Substitutions in a nanobody against a Raf kinase inhibitor-like protein

The target, a YbhB/YbcL family protein from Alphaproteobacteria: MAFTLESPAFGNGQTIPEPYVRNGGNLSPPLRWKDAPAGTRSFLLVVEDPDAPRGLFRHWAVYDIAAGRDRLPEGTAGPESFSQGVNDFGNAHYDGPQPPKGHGVHHYHFRLSALDVETLETGGETGIADLLAHAGPHTIATADLVGTYESR

The starting binder, a 124-residue nanobody: QVQLVESGGSLVQPGGSLRLSCAASGRTDSINSMGWFRQAPGKEREFVAAILWDYGVANYADSAKGRFTLSRDNTKNTVYLQMNSLKPDDTAVYYCAAYLGRGIKRLGTSYAYWGQGTQVTVSS

In silico complex, binder last:
């Protein structure tokens, strides 16, 4: 059985719809997953764009997701409901695709990490790079979903 | 080495407008974001706004949203802060800052390069 991540809103490799694009609705897309490995005690979700002009650009992180969860809702609420890292726009919430005009198609990687700890020992307003660094030694599996977007 | 030079600070009446400029020179191809902080007398320096260089996307402090607009000139390595509907609470020294790491940082201790500051005074 494979640890899998999917969205009801778009298929793997398909265009991210406008409600989830930064200059559209800027809502986080709904996400669902299944078959997390035994020993999972929490999840970390990170959204990254490796196609950005200066390399990897980070759009979203949700951490300390309880092991019993198998989904995140559309429009995942701010820090009062979920612990969220500070993205590369400077916000502790989801910011959707907004690639520079004429830069071509960008690939937005949604990566869900199953962790063997309940919480990451981080301070408030933690950057996504720091979250990934704290999560690395505790990661027991990952699941990936890729969406695309292009600004014409 | 990056050098930042602010200009445009002035005395204005409440409700007035002012445009600040910050010109970058030196190793400007290393800049990922640029922005503005301000420090009022007796207060700590606070974030005002910053813009991602390649994206042209700005992040604003709550106190600036709706009144201030940050923009950049792609060819002159310059950012502009257009300040409208100015209030006495906006009185401060405004500092330009440049960040060479990825993204926008709202905490001033993240920024390696600073200008000298330009005084904005909003008074009758």
């Amino acid at each position: 059985m494979a640890f899998t991540l999917e969205s009801p809103a778009f298929g793997n490799g398909q265009t991210i719809p406008e409600p989830y694009v930064r200059n559209g609705g800027n809502l986080s897309p709904p996400l669902r997953w299944k078959d997390a490995p035994a020993g999972t005690r929490s999840f970390l979700l990170v959204v990254e764009d490796p196609d950005a002009p200066r390399g990897l650009f980070r759009h979203w992180a949700v951490y300390d997701i309880a092991a019993g969860r198998d989904r995140l809702p559309e429009g995942t609420a701010g820090p009062e409901s979920f612990s969220q890292g500070v993205n590369d726009f400077g916000n502790a919430h989801y910011d959707g695709p907004q690639p520079p005009k004429g830069h071509g198609v960008h690939h937005y990687h949604f990566r869900l990490s199953a962790l063997d700890v309940e919480t990451l020992e981080t301070g408030g307003e933690t950057g996504i790079a720091d979250l990934l660094a704290h999560a690395g030694p505790h990661t027991i599996a990952t699941a990936d979903l890729v969406g695309t977007y292009e600004s014409r | 080495q990056v050098q930042l030079v602010e200009s445009g600070g002035s005395l204005v009446q409440p409700g007035g407008s002012l445009r600040l400029s910050c010109a970058a020179s030196g190793r400007t191809d290393s800049i990922n974001s640029m922005g503005w902080f301000r420090q009022a007398p007796g207060k700590e320096r606070e974030f005002v706004a910053a813009i991602l260089w390649d994206y042209g996307v700005a992040n604003y402090a709550d106190s600036a949203k709706g009144r201030f607009t940050l923009s950049r000139d792609n060819t002159k390595n310059t950012v502009y802060l257009q300040m409208n509907s100015l209030k006495p609470d906006d009185t401060a020294v405004y500092y330009c800052a440049a960040y060479l790491g990825r993204g926008i940082k709202r905490l001033g201790t993240s920024y390696a390069y600073w200008g000298q500051g330009t005084q904005v005074t909003v008074s009758s």

The site lies mostly in target loops, around Pro53 to Leu56 and Asp88 to Asn91, with Phe57 on a strand. Numbering is sequential along each chain, not an antibody scheme. All structures and binding effects here are predictions, not measurements. Each variant is built on and compared with the incumbent, the best design so far. Substitutions always refer to the binder.

1. Asp29, in CDR1, hydrogen bonds through its backbone to target Arg54. Is Asp29Ser predicted to help, hurt or be neutral? Result: about neutral, so the starting design stays. Serine keeps the bond, which probably explains why the side chain matters little.

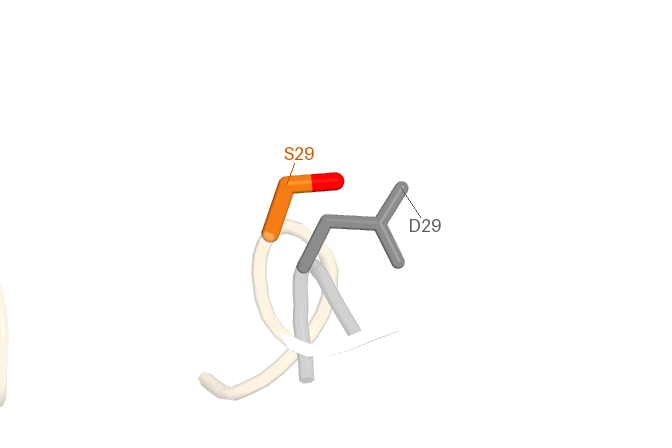
Asp29Ser, with no target residue near enough to draw; close-ups show old side chains gray, new ones orange and target residues blue. In every panel, a dashed line is a polar contact in that particular model; the text follows the consensus of the predictions, so the two can differ.

2. Arg102, in CDR3, hydrogen bonds to the target's Leu56 backbone, lies against Leu56 and Asp88, and sits near Arg58. What happens to binding with Arg102Asn? Result: it likely goes up, and this variant becomes the incumbent. Asparagine bonds to the backbones of target Gly55 and Leu56, while binder Tyr55 gains contact with target Phe89. Removing a positive charge beside Arg58 plausibly relieves repulsion.

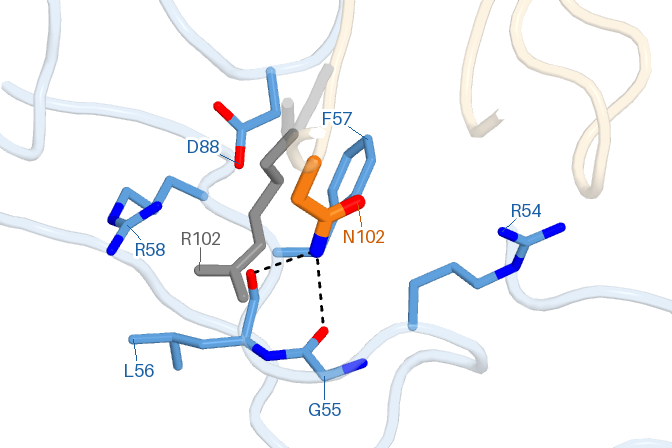
Arg102Asn with target Arg54 through Arg58 and Asp88.

3. Tyr55, in CDR2, rests against target Pro53, Phe57, Phe89 and Pro100. Any binding penalty from Tyr55Asn? Result: yes, a large predicted one. Asparagine trades that packing for a hydrogen bond to the target's Gln98 backbone. A small polar group seems a poor replacement for a ring among prolines and phenylalanines.

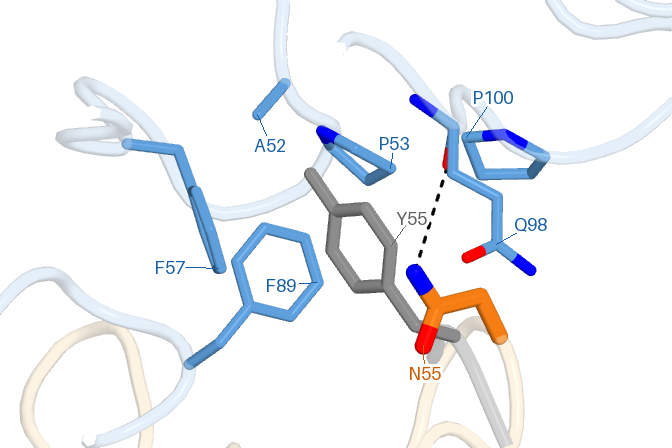
Tyr55Asn with target Pro53, Phe57, Phe89, Gln98 and Pro100.

4. In CDR2, Asp54 touches target Pro53 and forms a salt bridge with Arg54, while Asn59 hydrogen bonds to target Asn91 and the Phe89 and Gly90 backbones. Arg106, in CDR3, grazes target Gly90. Would Asp54Gly+Asn59Leu+Arg106Ile compromise the binder's hold? Result: likely yes, and severely. No reliable complex emerges. Glycine cannot form the salt bridge, nor leucine the side-chain hydrogen bonds, but the blame cannot be divided.

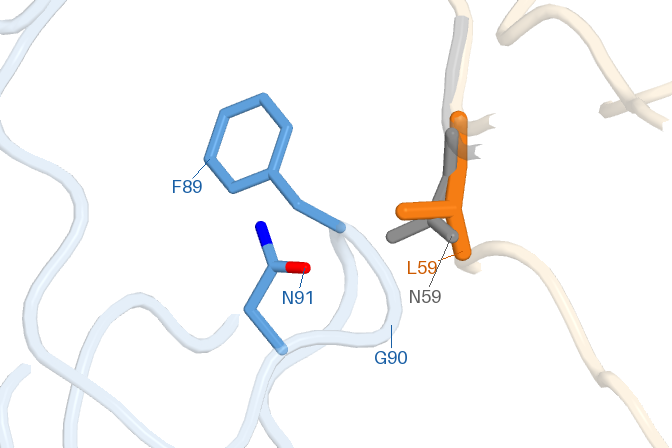
Asn59Leu with target Phe89, Gly90 and Asn91.

5. The incumbent still has Tyr55 against the target's two prolines and two phenylalanines. Can Tyr55Ala be regarded as beneficial for engagement? Result: no, it is predicted to be strongly detrimental. Alanine makes no lasting contact, and binder Asp54 loses target Pro53, though binder Asn102 picks up Phe57. Since a small nonpolar residue fares badly too, the ring's broad surface probably matters.

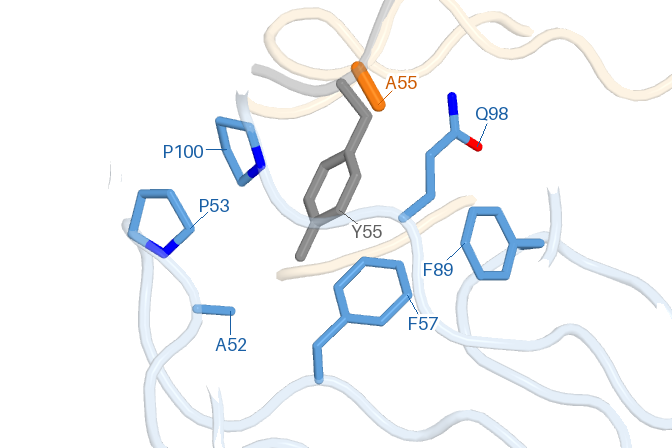
Tyr55Ala with target Pro53, Phe57, Phe89 and Pro100.

6. Leu52, in CDR2, lies against target Phe57 and Phe89, Asp54 pairs with target Arg54, and Arg106 skims Gly90. How does Leu52Asn+Asp54Glu+Arg106Lys rate? Result: it is predicted to hurt. Asn52 hardly reaches Phe57, and Glu54 bonds to the Arg54 backbone without a salt bridge. Binder Tyr55 loses both target prolines, and binder Ile31 its bond to Arg54. Gains, including a salt bridge from Lys106 to target Glu125, apparently fall short of compensating.

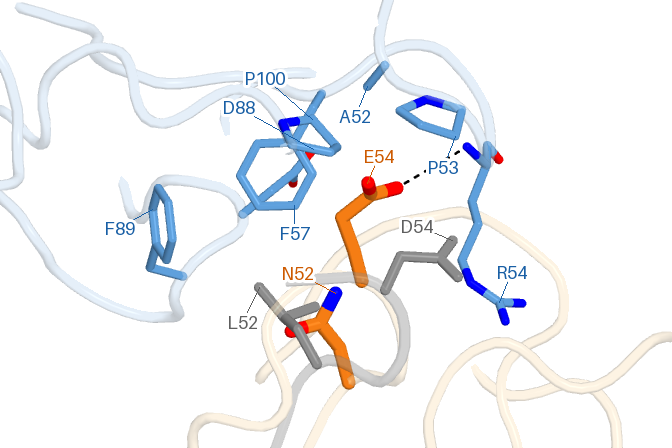
Asp54Glu and Leu52Asn with target Pro53, Arg54, Phe57 and Phe89.

7. Thr109, in CDR3, has no persistent contact with the target. What does Thr109Ser do to binding? Result: it likely stays put, and the incumbent stands. Serine makes no steady contact either, so the lost methyl group probably has little to do with the interface.

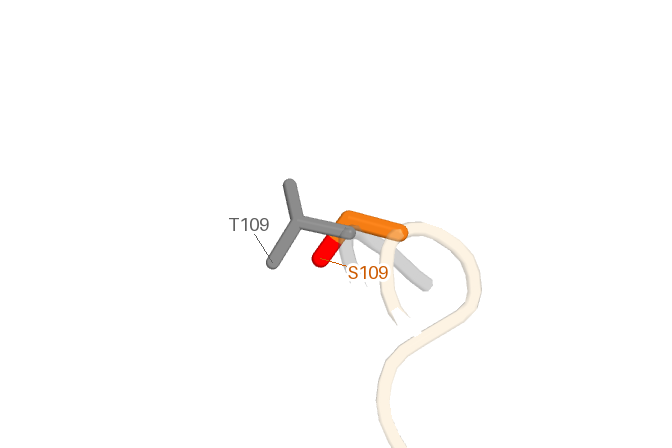
Thr109Ser, with no target residue close enough to show.

8. Leu107, also in CDR3, likewise lacks a steady target partner. Does Leu107Ser carry a binding penalty? Result: none is predicted, and no bonus either, so it is not kept. Serine also stays clear of the target. Binder Tyr55 loses contact with target Phe89, at no evident cost.

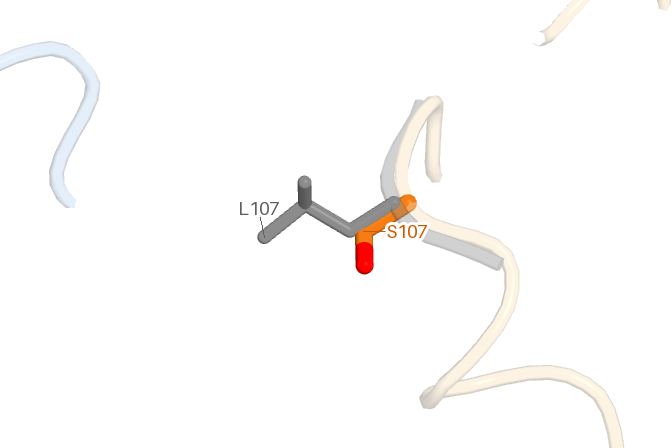
Leu107Ser, with no target residue within drawing range.

9. Asp29 still offers its backbone to target Arg54. Would Asp29Ser, now alongside Asn102, loosen the binder's hold? Result: unlikely; the predicted hold is about the same, and aspartate stays. The backbone bond again survives, suggesting that the negative charge adds little here.

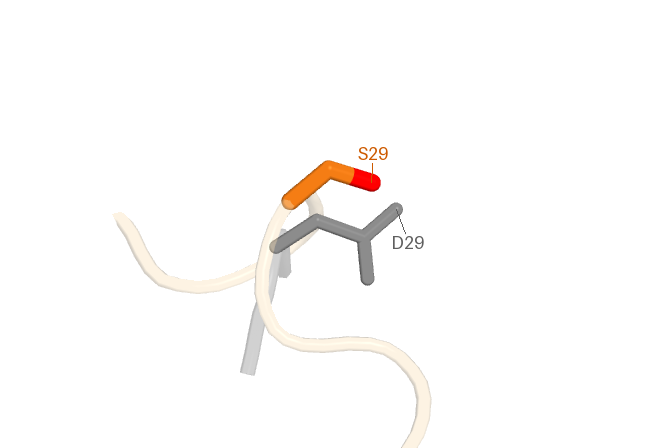
Asp29Ser, again without a target residue near enough to draw.

10. Leu52 covers target Phe57 and Phe89, Asp54 pairs with target Arg54, and Gly103, in CDR3, brushes Phe57 and Asp88. Is Leu52Asn+Asp54Arg+Gly103Phe beneficial for engagement? Result: no, the prediction is far worse. The binder cannot be placed with confidence. Arginine would face a like charge, asparagine would offer less nonpolar surface, and phenylalanine might not fit, so any of them could contribute.

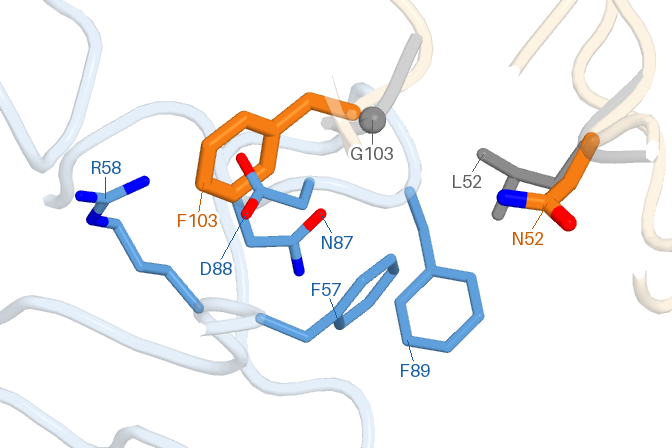
Gly103Phe and Leu52Asn laid onto the earlier design's pose, with target Phe57, Arg58, Asp88 and Phe89.

11. Asp29 bonds to target Arg54, Tyr55 sits among the target's prolines and phenylalanines, and Gly103 lightly meets Phe57 and Asp88. Should Asp29Glu+Tyr55Phe+Gly103Tyr help, hurt or do neither? Result: it is predicted to hurt badly. No dependable binding arrangement appears. Crowding at position 103 is plausible because the other changes are conservative, yet the loss of Tyr55's hydroxyl cannot be ruled out.

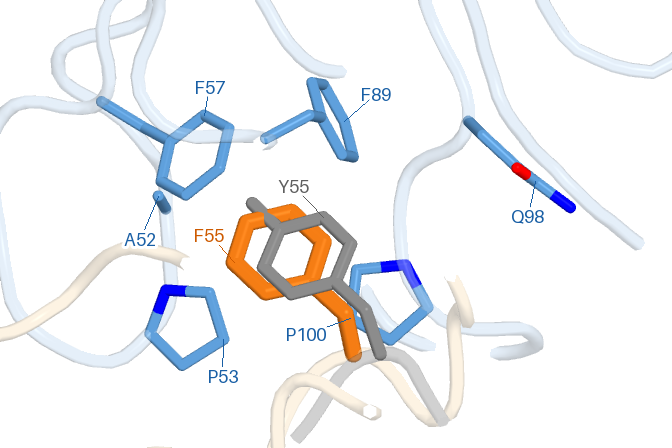
Tyr55Phe with target Pro53, Phe57, Phe89 and Pro100.

12. Tyr55 supplies ring packing, Asn59 bonds to the target's Phe89 to Asn91 stretch, and Ile104, in CDR3, pairs backbone to backbone with target Asp88. Where does binding go with Tyr55Val+Asn59Tyr+Ile104Lys? Result: it likely drops sharply. The placement is too uncertain to read contacts from. Losing the ring at 55 could suffice, judging by the single substitutions there, so little can be concluded about the other two.

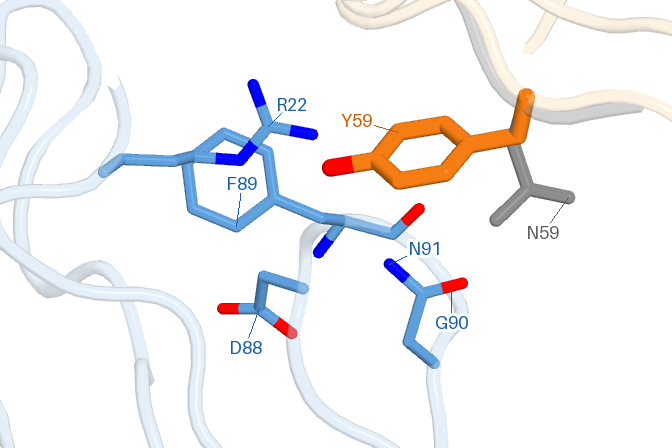
Asn59Tyr laid onto the earlier design's pose, with target Arg22 and Asp88 through Asn91.

13. Asp54 touches target Pro53 and Arg54, forming a salt bridge with the latter. Is there a binding penalty for Asp54Thr alone? Result: yes, a penalty is predicted. Threonine keeps only Pro53, and neighboring binder Tyr55 loses target Pro53 and Pro100. Aspartate probably both supplies the charge pair and helps position the loop.

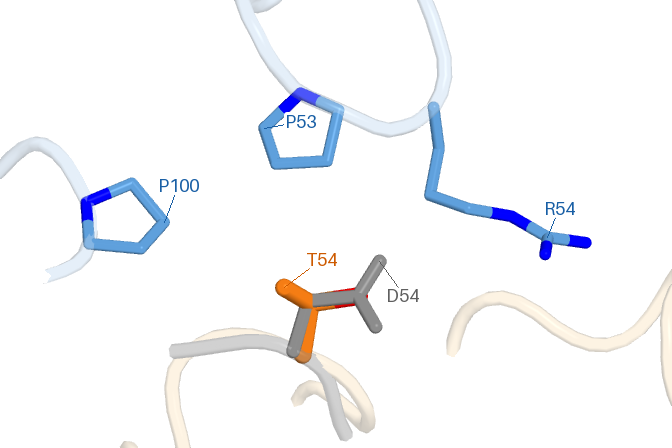
Asp54Thr with target Pro53, Arg54 and Pro100.

14. In CDR3, Tyr99 and Leu100 make no steady target contact, while Asn102 bonds to the backbones of target Gly55 and Leu56. Would Tyr99Arg+Leu100Val+Asn102Ile weaken the hold? Result: unlikely; the hold is predicted to tighten, making this the incumbent. Ile102 exchanges those bonds for packing against target Arg54, Gly55, Phe57 and Asp88. Binder Val57 gains target Arg22, and Tyr55 loses Pro100. Arg99 and Val100 remain out of steady contact, so isoleucine's nonpolar fit is a tempting explanation, but no variant isolates it.

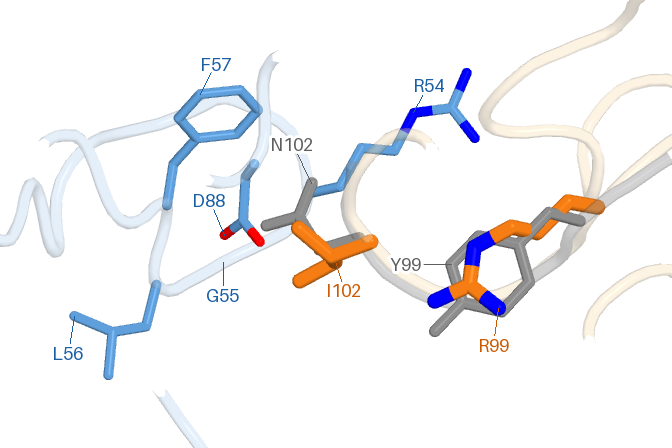
Asn102Ile and Tyr99Arg with target Arg54 through Phe57 and Asp88.

15. Arg106 only just reaches target Gly90. Can Arg106Lys be counted as beneficial for engagement? Result: no, it is predicted to be inconsequential and is not kept. Lysine bonds to the Gly90 backbone, while binder Asn32 loses its hydrogen bond to target Arg54. The two changes may offset each other.

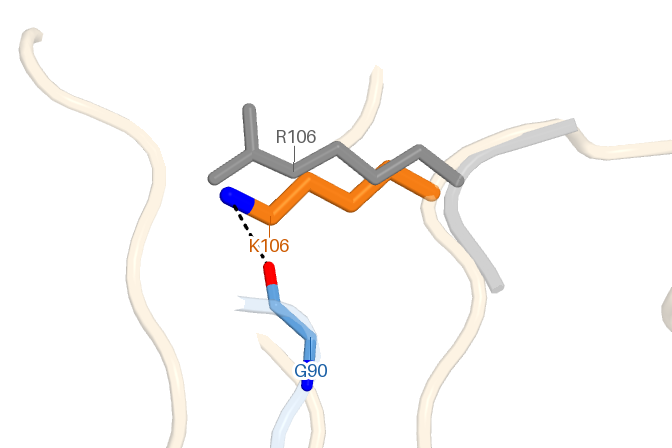
Arg106Lys with target Gly90.

16. Leu52 and Tyr55 both lie against target Phe57 and Phe89, with Tyr55 now also meeting Gln98, and Gly103 grazes target Asp88. Does Leu52Trp+Tyr55Thr+Gly103Pro help, hurt or leave binding alone? Result: it is predicted to hurt greatly. No credible complex forms in the model. Threonine removes the ring, tryptophan adds bulk and proline restricts the backbone, and their effects cannot be separated.

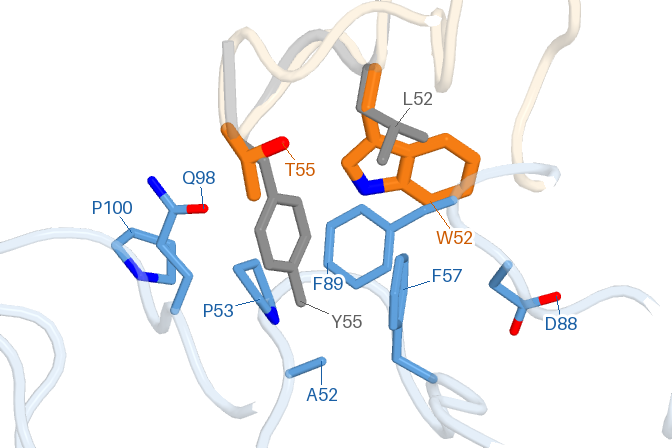
Leu52Trp and Tyr55Thr laid onto the earlier design's pose, with target Pro53, Phe57, Phe89 and Gln98.

17. Ser30, in CDR1, brushes target Arg54, Tyr55 meets target Phe57, Phe89 and Gln98, and Ile102 lies against target Arg54, Gly55, Phe57 and Asp88. What becomes of binding with Ser30Met+Tyr55His+Ile102Tyr? Result: it likely falls steeply. Met30 still just grazes Arg54, His55 keeps both phenylalanines but loses Gln98, and Tyr102 swaps Asp88 for target Ala52. These modest shifts do not explain so large a drop.

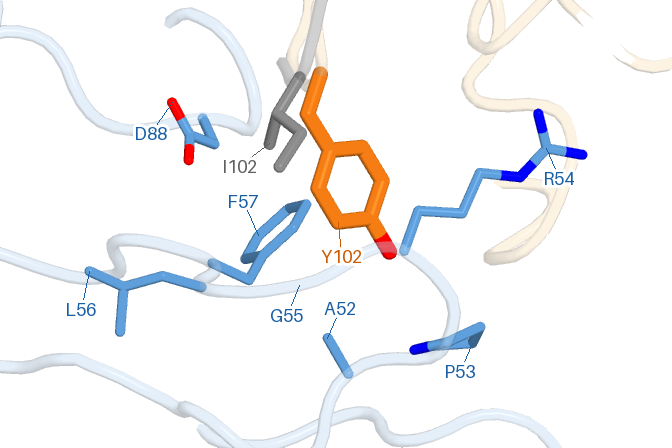
Ile102Tyr with target Ala52 through Phe57 and Asp88.

The best design overall is variant 14, which differs from the start by Tyr99Arg+Leu100Val+Arg102Ile. It is predicted to bind far better than the starting nanobody, with a confidently modelled interface.

Its sequence: QVQLVESGGSLVQPGGSLRLSCAASGRTDSINSMGWFRQAPGKEREFVAAILWDYGVANYADSAKGRFTLSRDNTKNTVYLQMNSLKPDDTAVYYCAARVGIGIKRLGTSYAYWGQGTQVTVSS

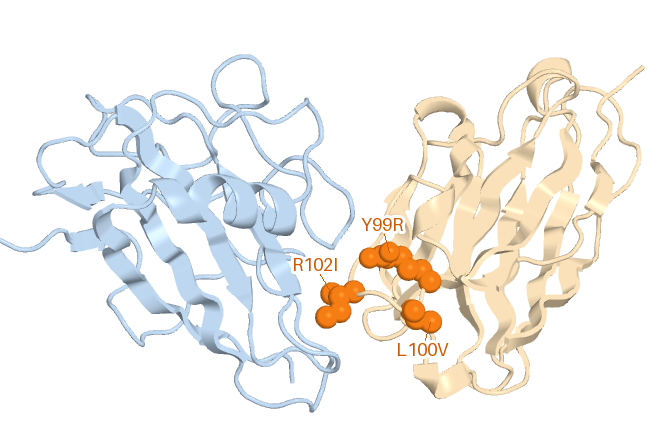
The whole final complex, target pale blue and binder pale orange, with side chains that differ from the start as orange spheres.

What does this target want from a binder? The predictions favor nonpolar cover for its Phe57 and Phe89, supplied by binder Tyr55 and Leu52, with Val57 also on Phe89. Tyr55 has the strongest support, since shrinking it to asparagine or alanine is very costly. They also favor aspartate at binder position 54, paired with target Arg54, which CDR1 holds through Asn32 and the backbones of Asp29 and Ile31. At position 102, an uncharged, medium-sized residue looks best: asparagine improves on arginine, and the best design has isoleucine.

Binder Asn59 and the Ile104 backbone secure the target's Asp88 to Asn91 loop and seem worth keeping, as do Leu52 and the small Gly103, although all four are changed only in combinations. Positions 29, 106, 107 and 109 tolerate the single substitutions tried, without gain. The predictions argue against positive charge near target Arg58, losing the salt bridge to Arg54, and giving up the ring at binder position 55 for a hydrogen bond.